The surface covered by this nanobody, on a DUF4176 domain-containing protein from Lacticaseibacillus, combined hydrophobic side chains on strands with acidic ones on nearby loops. All structures here were modeled, and every binding effect is a prediction rather than a measurement.

Target sequence: MLTKEQYFMSNIYPLGSVVTLKDGTQKVMIIGRGVVTNGDEGKEFFDYVACLYPAGIFNEQMIYFNQENIDHCFFKGFSDEEEAAFDEVYPSLVAKLPEDVKRGEV

Starting nanobody: EVQLVESGGGLVQPGGSLRLSCAASGFTISNSRISWVRQAPGKGLEWIGRINRDGTTKYNPSLKSLVTISRDNSKNTLYLQMNSLRAEDTATYYCARRKRYYPNLEYWGQGTTVTVSS

The two are predicted to dock like this:
Amino acid sequence: MLTKEQYFMSNIYPLGSVVTLKDGTQKVMIIGRGVVTNGDEGKEFFDYVACLYPAGIFNEQMIYFNQENIDHCFFKGFSDEEEAAFDEVYPSLVAKLPEDVKRGEV
Amino acid sequence: EVQLVESGGGLVQPGGSLRLSCAASGFTISNSRISWVRQAPGKGLEWIGRINRDGTTKYNPSLKSLVTISRDNSKNTLYLQMNSLRAEDTATYYCARRKRYYPNLEYWGQGTTVTVSS
Repeated sequence: MLTKEQYFMSNIYPLGSVVTLKDGTQKVMIIGRGVVTNGDEGKEFFDYVACLYPAGIFNEQMIYFNQENIDHCFFKGFSDEEEAAFDEVYPSLVAKLPEDVKRGEV
Repeated sequence: EVQLVESGGGLVQPGGSLRLSCAASGFTISNSRISWVRQAPGKGLEWIGRINRDGTTKYNPSLKSLVTISRDNSKNTLYLQMNSLRAEDTATYYCARRKRYYPNLEYWGQGTTVTVSS
């Protein structure tokens, strides 16, 4: 049984959500969640990967950010029972990440 | 044009200290997240640490006790202070910049070489 606080903590945005980020005005569309990059600082985890709205993956521009980087949500993407199930297990998936995967900062 | 130019490398004895500089032009250093990275001969790139836009720093845990990153906004310059240098710290040292929300370092300097030898 989920508590009210667990419902609030299950707040990741669905695929297709359109948001803006802190210190930016460009709308972006979320196309992936729970992504790991392998960069100069090692493996980093981000809540989201997005493309630019409305062009999409035009010119291969994709960006990575976390829940706390979102400024405003203009559209919340499609959500059905499969989305609800993913949202419910997302925190446990993050908790099971290997030690060498650090939460990315932007 | 965005440019990063490292300087201050050279020959230093084991146990010594050295301060590297990274002079930036074409952008304001305090508006950017900038990293120091090194490459030892025949090895891959190793991230040393970074300074964030707000001035806070983060370091590679294996190097944290040996290095300090700072900046002087009035000179648009980033610094890397290295202490207790060892032969394994022999490398070319680069400063590099990424755009916020983009994962890869996009702009690199030419590098400055540090040789630690008796």

Each candidate was built on the template, the best design so far. Edited residues are always the binder's, and their contact partners the target's.

The first candidate changed serine 35 to methionine in CDR1 and tyrosine 101 to threonine in CDR3. Ser35 had grazed Glu41, while Tyr101 lay against Leu21, Ile63, Phe65, Asn69 and Val106 and paired backbones with Tyr64. In predicted binding, this was a large step backward. No reliable pose emerged, perhaps because threonine was too small for that mostly hydrophobic patch.

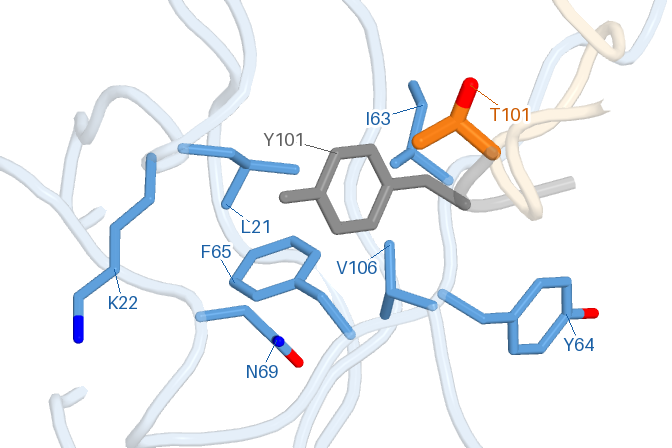
Tyrosine 101 (gray) to threonine (orange), with target Leu21, Ile63 and Phe65 (blue). Only one of the repeated predictions is pictured each time, with dashes for its possible hydrogen bonds; the discussion ignores those that don't recur across predictions.

Next came arginine 33 to leucine, lysine 58 to tyrosine and leucine 105 to asparagine. Arg33 had bonded to Glu41 and the Glu105 backbone, Lys58 had no steady partner, and Leu105 rested on Asp40. The variant showed better predicted binding and became the template. Leu33 packed against Glu105 and Val106, and Asn105 hydrogen-bonded to Asp40, plausibly suiting a carboxylate better than leucine had. Binder Arg98 gained a salt bridge to Glu44, while Arg50 lost one to Glu105.

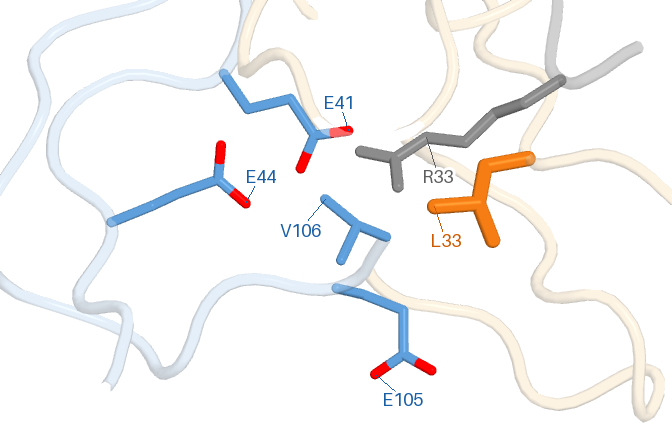
Arginine 33 to leucine, with target Glu41, Glu105 and Val106.

Arginine 98 to glutamine and arginine 100 to serine replaced CDR3 residues that formed salt bridges, the former with Glu41 and Glu44, the latter with Asp23. The computed result was a large loss. No dependable pose was found, suggesting that these acids needed positive partners.

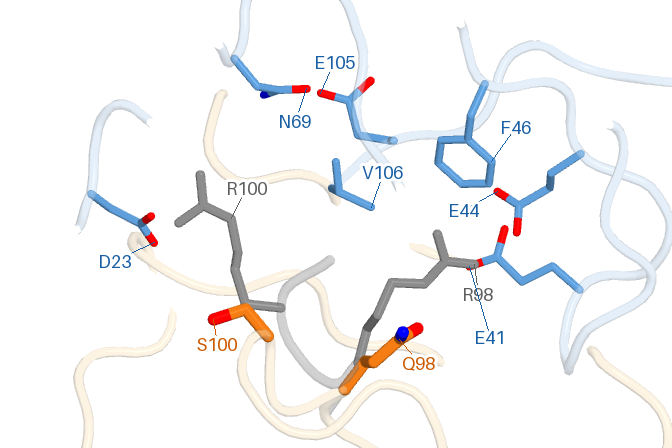
Arginine 98 to glutamine and arginine 100 to serine, laid onto the template's pose, with target Asp23, Glu41 and Glu44.

Another candidate combined arginine 53 to lysine, arginine 98 to lysine and asparagine 104 to aspartate. Arg53 had bonded to the Val106 backbone, Arg98 to Glu41 and Glu44, and Asn104 to Asp40. Modeled binding fell far behind the template's, with no settled pose. Aspartate may have repelled Asp40, and lysine cannot reproduce arginine's forked hydrogen bonding.

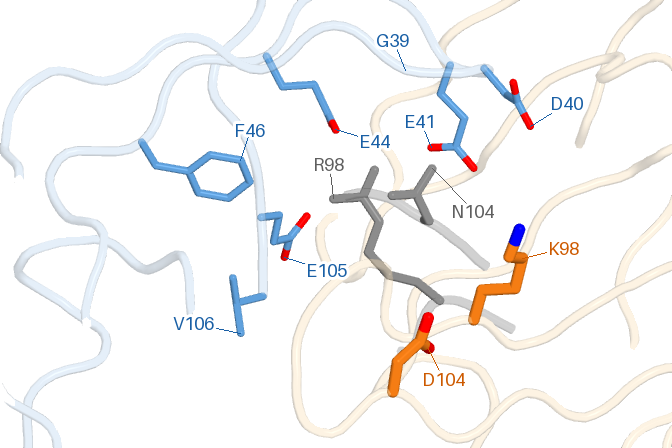
Arginine 98 to lysine and asparagine 104 to aspartate, with target Asp40, Glu41 and Glu44.

Leucine 33 to tyrosine, arginine 100 to lysine and tyrosine 101 to lysine altered residues touching Glu105, Asp23 and the hydrophobic patch, respectively. This variant showed much poorer predicted binding and could not be placed reliably. Burying a charge in the patch was one likely cost.

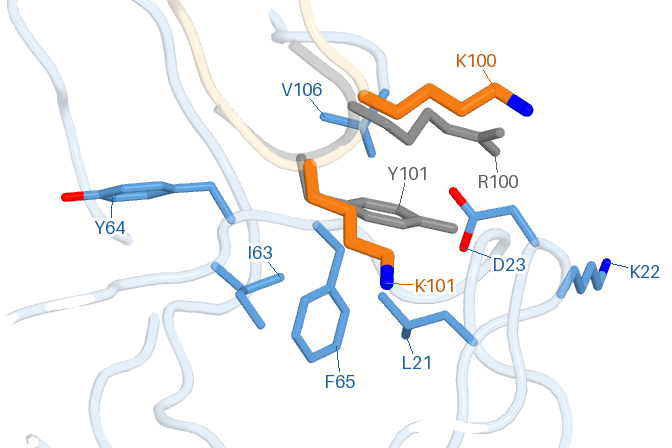
Tyrosine 101 to lysine and arginine 100 to lysine, with target Leu21, Asp23 and Ile63.

Serine 35 to arginine and arginine 50 to leucine, both beside Glu41, came with asparagine 104 to glycine at Asp40. The result was a heavy predicted loss, without a trustworthy pose. Leucine could not keep Arg50's salt bridge, and Arg35 may have been too bulky to stand in.

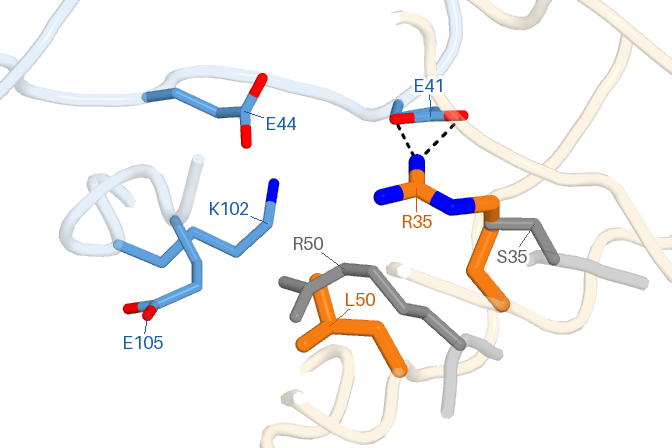
Arginine 50 to leucine and serine 35 to arginine, with target Glu41, Glu44 and Glu105.

Within CDR3, arginine 100 to lysine, tyrosine 102 to arginine and asparagine 105 to isoleucine followed. Arg100 had touched Asp23 and Val106, Tyr102 Met62 and Ile63, and Asn105 Asp40. For modeled binding, this was a major setback. Lys100 kept the salt bridge but left Val106, Arg102 reached Gln61 and the Met62 backbone, and Ile105 lacked a side-chain hydrogen bond to Asp40. Those losses apparently outweighed new bonds from binder Ser35 and Trp47 to Glu41.

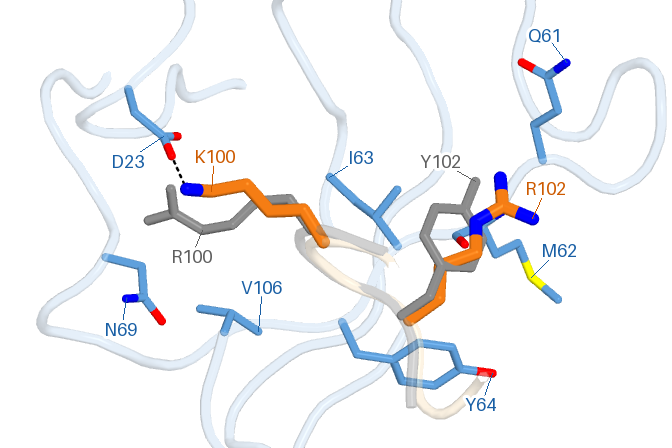
Tyrosine 102 to arginine and arginine 100 to lysine, with target Asp23, Gln61 and Met62.

Arginine 100 to alanine, tyrosine 101 to asparagine and asparagine 104 to tyrosine changed partners of Asp23, the hydrophobic patch and Asp40. Predicted binding was far poorer. Although Tyr104 found Asn38 and Gly39, Ala100 touched nothing steadily and Asn101 kept only Ile63 and Tyr64. Backbone pairing seemed insufficient without the surrounding side-chain contacts.

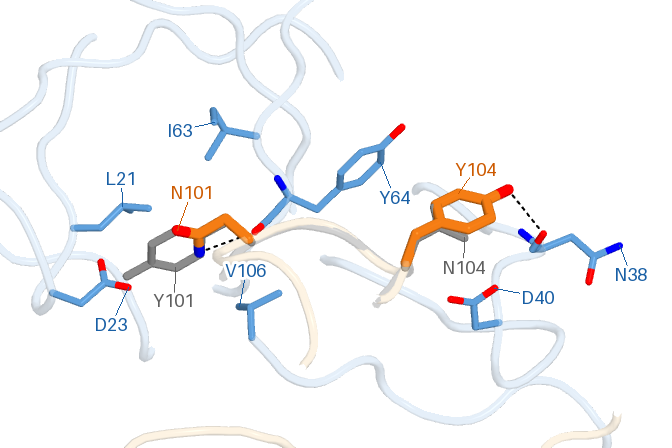
Tyrosine 101 to asparagine and asparagine 104 to tyrosine, with target Asn38, Asp40, Ile63 and Tyr64.

Asparagine 31 to aspartate, at a position without steady contacts, was paired with tyrosine 102 to serine, which removed the ring lying on Met62 and Ile63. The computed result was a gain, and both edits entered the template. Ser102 only brushed Tyr64 and Val106, Asp31 stayed free, and binder Asn104 gained a hydrogen bond to the Asp40 backbone. The smaller residue may have let CDR3 settle differently, but neither edit was tested alone.

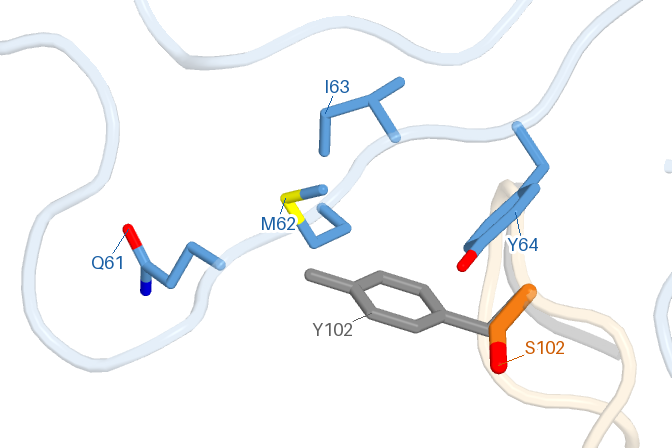
Tyrosine 102 to serine, with target Met62, Ile63 and Tyr64.

Isoleucine 34 to methionine, aspartate 54 to glycine and glutamate 106 to aspartate all involved residues with no lasting target contact. In predicted binding they were an improvement, and they were carried forward. The new residues made no steady contacts either, though binder Arg50 gained a salt bridge to Glu44. Removing a negative charge might have helped against this acidic surface, but the contacts left the cause unclear.

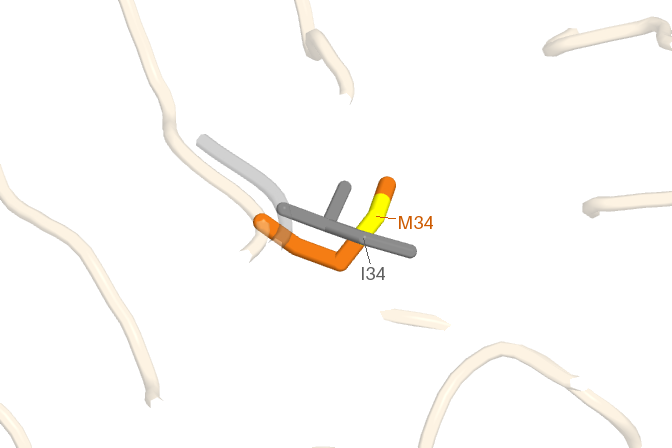
Isoleucine 34 to methionine, with no target residue near enough to draw.

Arginine 100 to tyrosine, serine 102 to phenylalanine and asparagine 105 to histidine replaced the Asp23 salt bridge partner, a residue skimming Tyr64, and an Asp40 partner. The variant showed much poorer modeled binding. His105 preserved the Asp40 bonds and Phe102 reached Ile63, but Tyr100 traded Asp23 for Lys22 and Val106. That trade may have hurt, even though binder Arg53 took up Asp23.

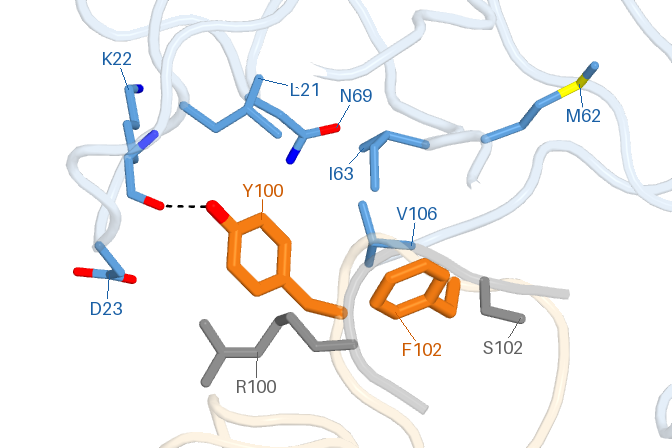
Arginine 100 to tyrosine and serine 102 to phenylalanine, with target Lys22, Asp23 and Ile63.

Leucine 33 to arginine, at Glu105 and Val106, joined asparagine 104 to glutamine and asparagine 105 to leucine, both at Asp40. The prediction was a large loss. Arg33 bonded to the Glu105 backbone, Gln104 lost contact and Leu105 merely leaned on Asp40, so the missing hydrogen bonds to Asp40 probably contributed.

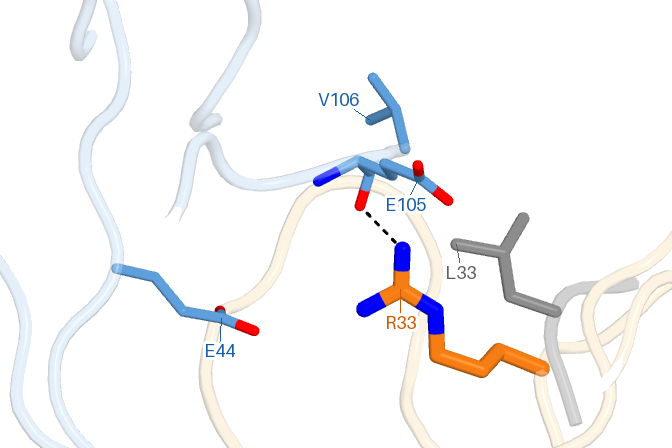
Leucine 33 to arginine, with target Glu44, Glu105 and Val106.

Arginine 50 to lysine was then tried with tyrosine 101 to threonine. Arg50 had bridged Glu41, Glu44 and Glu105, while Tyr101 covered the hydrophobic patch. Expected binding took a long step backward. As with the earlier Thr101 candidate, no convincing pose formed, which cast suspicion on threonine without clearing lysine.

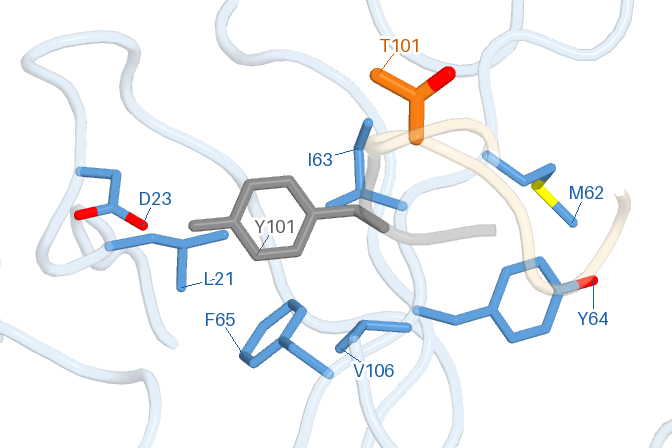
Tyrosine 101 to threonine, laid onto the template's pose, with target Leu21, Ile63 and Phe65.

Tyrosine 101 to methionine, on the same patch, accompanied proline 103 to histidine. Pro103 had rested on Thr37 and Tyr64 and paired backbones with Asp40. The variant showed far weaker predicted binding. Met101 lost Phe65, while His103 added Phe46 but may have loosened a loop that proline had stiffened.

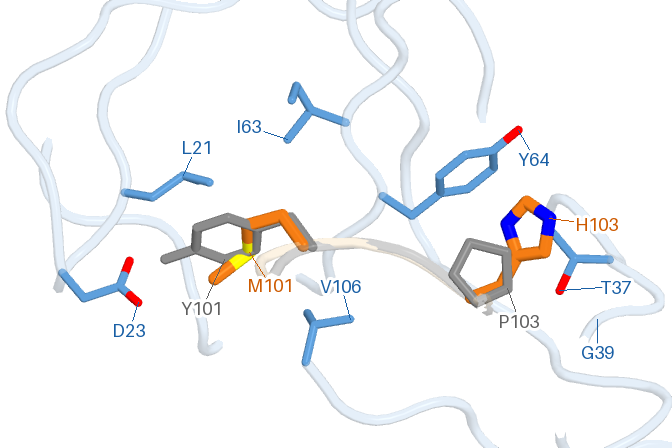
Tyrosine 101 to methionine and proline 103 to histidine, with target Leu21, Thr37 and Tyr64.

Leucine 33 to histidine, arginine 53 to tryptophan and asparagine 105 to tyrosine changed residues touching Glu105 and Val106, the Val106 backbone, and Asp40, respectively. The computed result was a severe loss. The pose shifted, and although Tyr105 still bonded to Asp40, His33 and Trp53 scarcely reached Val106. The rings perhaps fitted poorly around the end of the target chain.

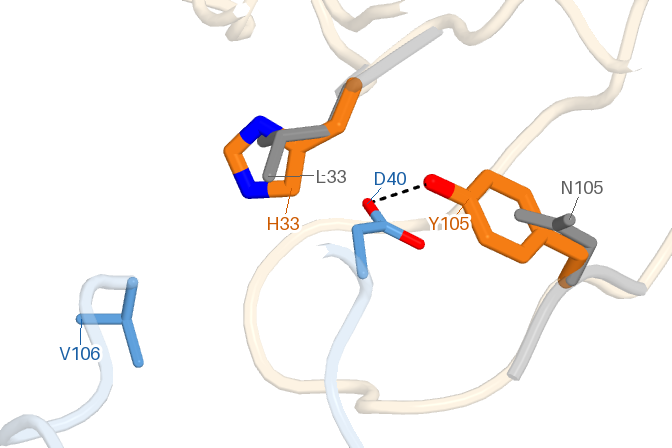
Asparagine 105 to tyrosine and leucine 33 to histidine, with target Asp40 and Val106 and the old binder laid onto the new pose.

Tyrosine 101 to phenylalanine with proline 103 to histidine revisited the hydrophobic patch and the Thr37 contact. In modeled binding, the pair fell far short of the template. Phe101 lost Phe65 despite its ring, and His103 added Gly39 and Phe46. Histidine was common to this and the Met101 candidate, making it a plausible but unproven cause.

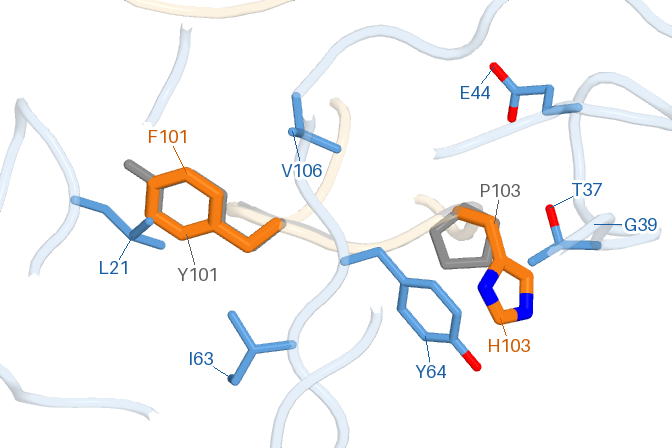
Tyrosine 101 to phenylalanine and proline 103 to histidine, with target Thr37, Ile63 and Tyr64.

Tyrosine 101 to tryptophan and serine 102 to glycine changed the ring on the patch and its neighbor skimming Tyr64. This variant showed poorer predicted binding. Trp101 kept tyrosine's contacts and added Asn69, and Gly102 touched as lightly as serine. The contacts did not explain the decline, though glycine may have made the loop floppier.

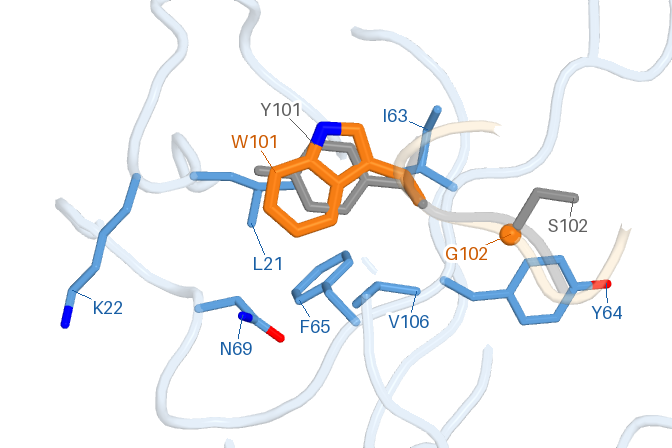
Tyrosine 101 to tryptophan and serine 102 to glycine, with target Ile63, Phe65 and Asn69.

Arginine 100 to lysine and tyrosine 101 to isoleucine edited the partners of Asp23 and the patch. The prediction was a steep loss, with no credible pose. Keeping positive charge and hydrophobicity was apparently not enough when the shapes changed.

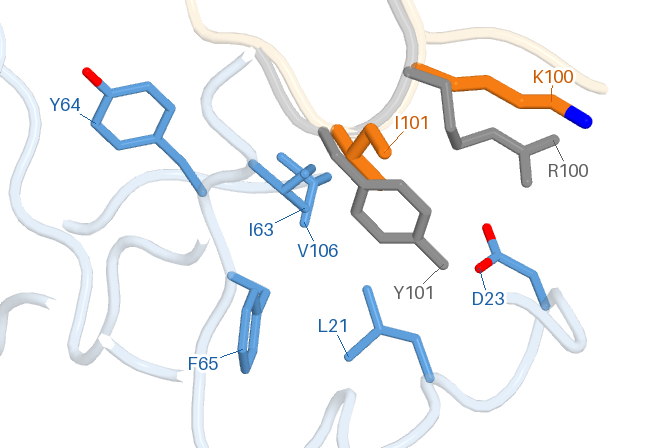
Tyrosine 101 to isoleucine and arginine 100 to lysine, with target Asp23, Ile63 and Phe65.

Leucine 33 to arginine, tyrosine 58 to lysine and asparagine 105 to phenylalanine came together. Leu33 had lain on Glu105 and Val106, Tyr58 had grazed Glu105, and Asn105 had held Asp40. In predicted binding, this was a step backward. Arg33 bridged Glu41 and Glu44, but binder Arg50 lost those same partners, suggesting competition between the arginines. Lys58 still grazed Glu105, and Phe105 gave up the side-chain bond to Asp40.

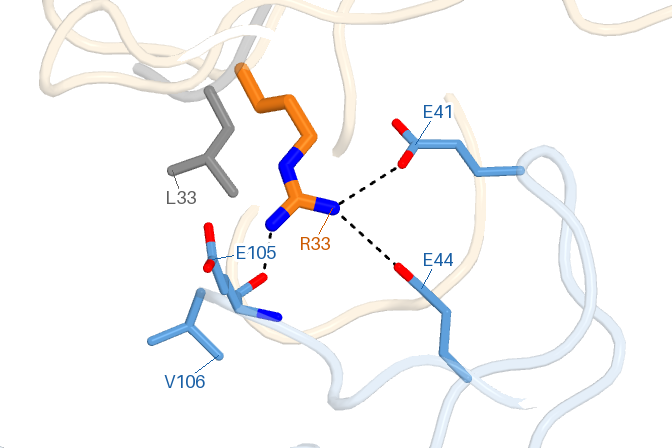
Leucine 33 to arginine, with target Glu41, Glu44 and Glu105.

The best design overall was predicted to bind far better than the start, with a confidently modeled interface. Its edits left Asp31, Leu33, Met34, Gly54, Tyr58, Ser102, Asn105 and Asp106.

Final nanobody: EVQLVESGGGLVQPGGSLRLSCAASGFTISDSLMSWVRQAPGKGLEWIGRINRGGTTYYNPSLKSLVTISRDNSKNTLYLQMNSLRAEDTATYYCARRKRYSPNNDYWGQGTTVTVSS

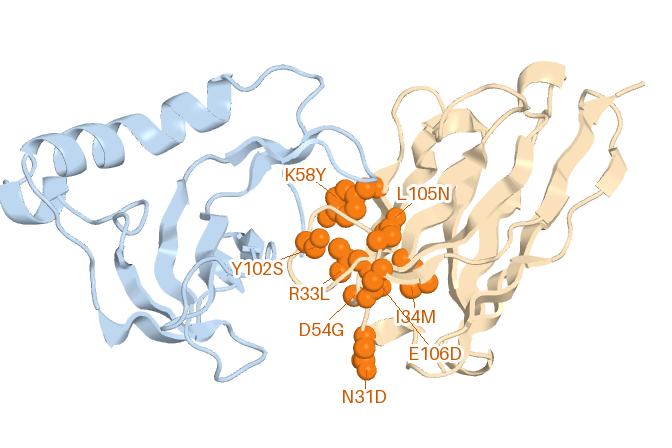
The final complex, with the target pale blue, the binder pale orange and the changed side chains as orange spheres.

The predictions favored a binder whose CDR3 laid Tyr101 across target Leu21, Ile63, Phe65 and Val106, with Pro103 on Thr37 and Tyr64 and a small serine between them. They favored arginines at binder positions 50 and 98 facing Glu41 and Glu44, and at 100 facing Asp23. Asparagines at binder positions 104 and 105 supplied hydrogen bonds to Asp40, while binder Leu33 and Arg53 held the end of the target chain.

Because edits came in groups, these individual preferences remain inferences. The models argued against replacing binder Tyr101 or Pro103, exchanging those arginines even for lysine, or returning arginine to position 33. They also disfavored acidic or hydrophobic side chains opposite target Asp40, where compact, neutral hydrogen-bond donors fared best.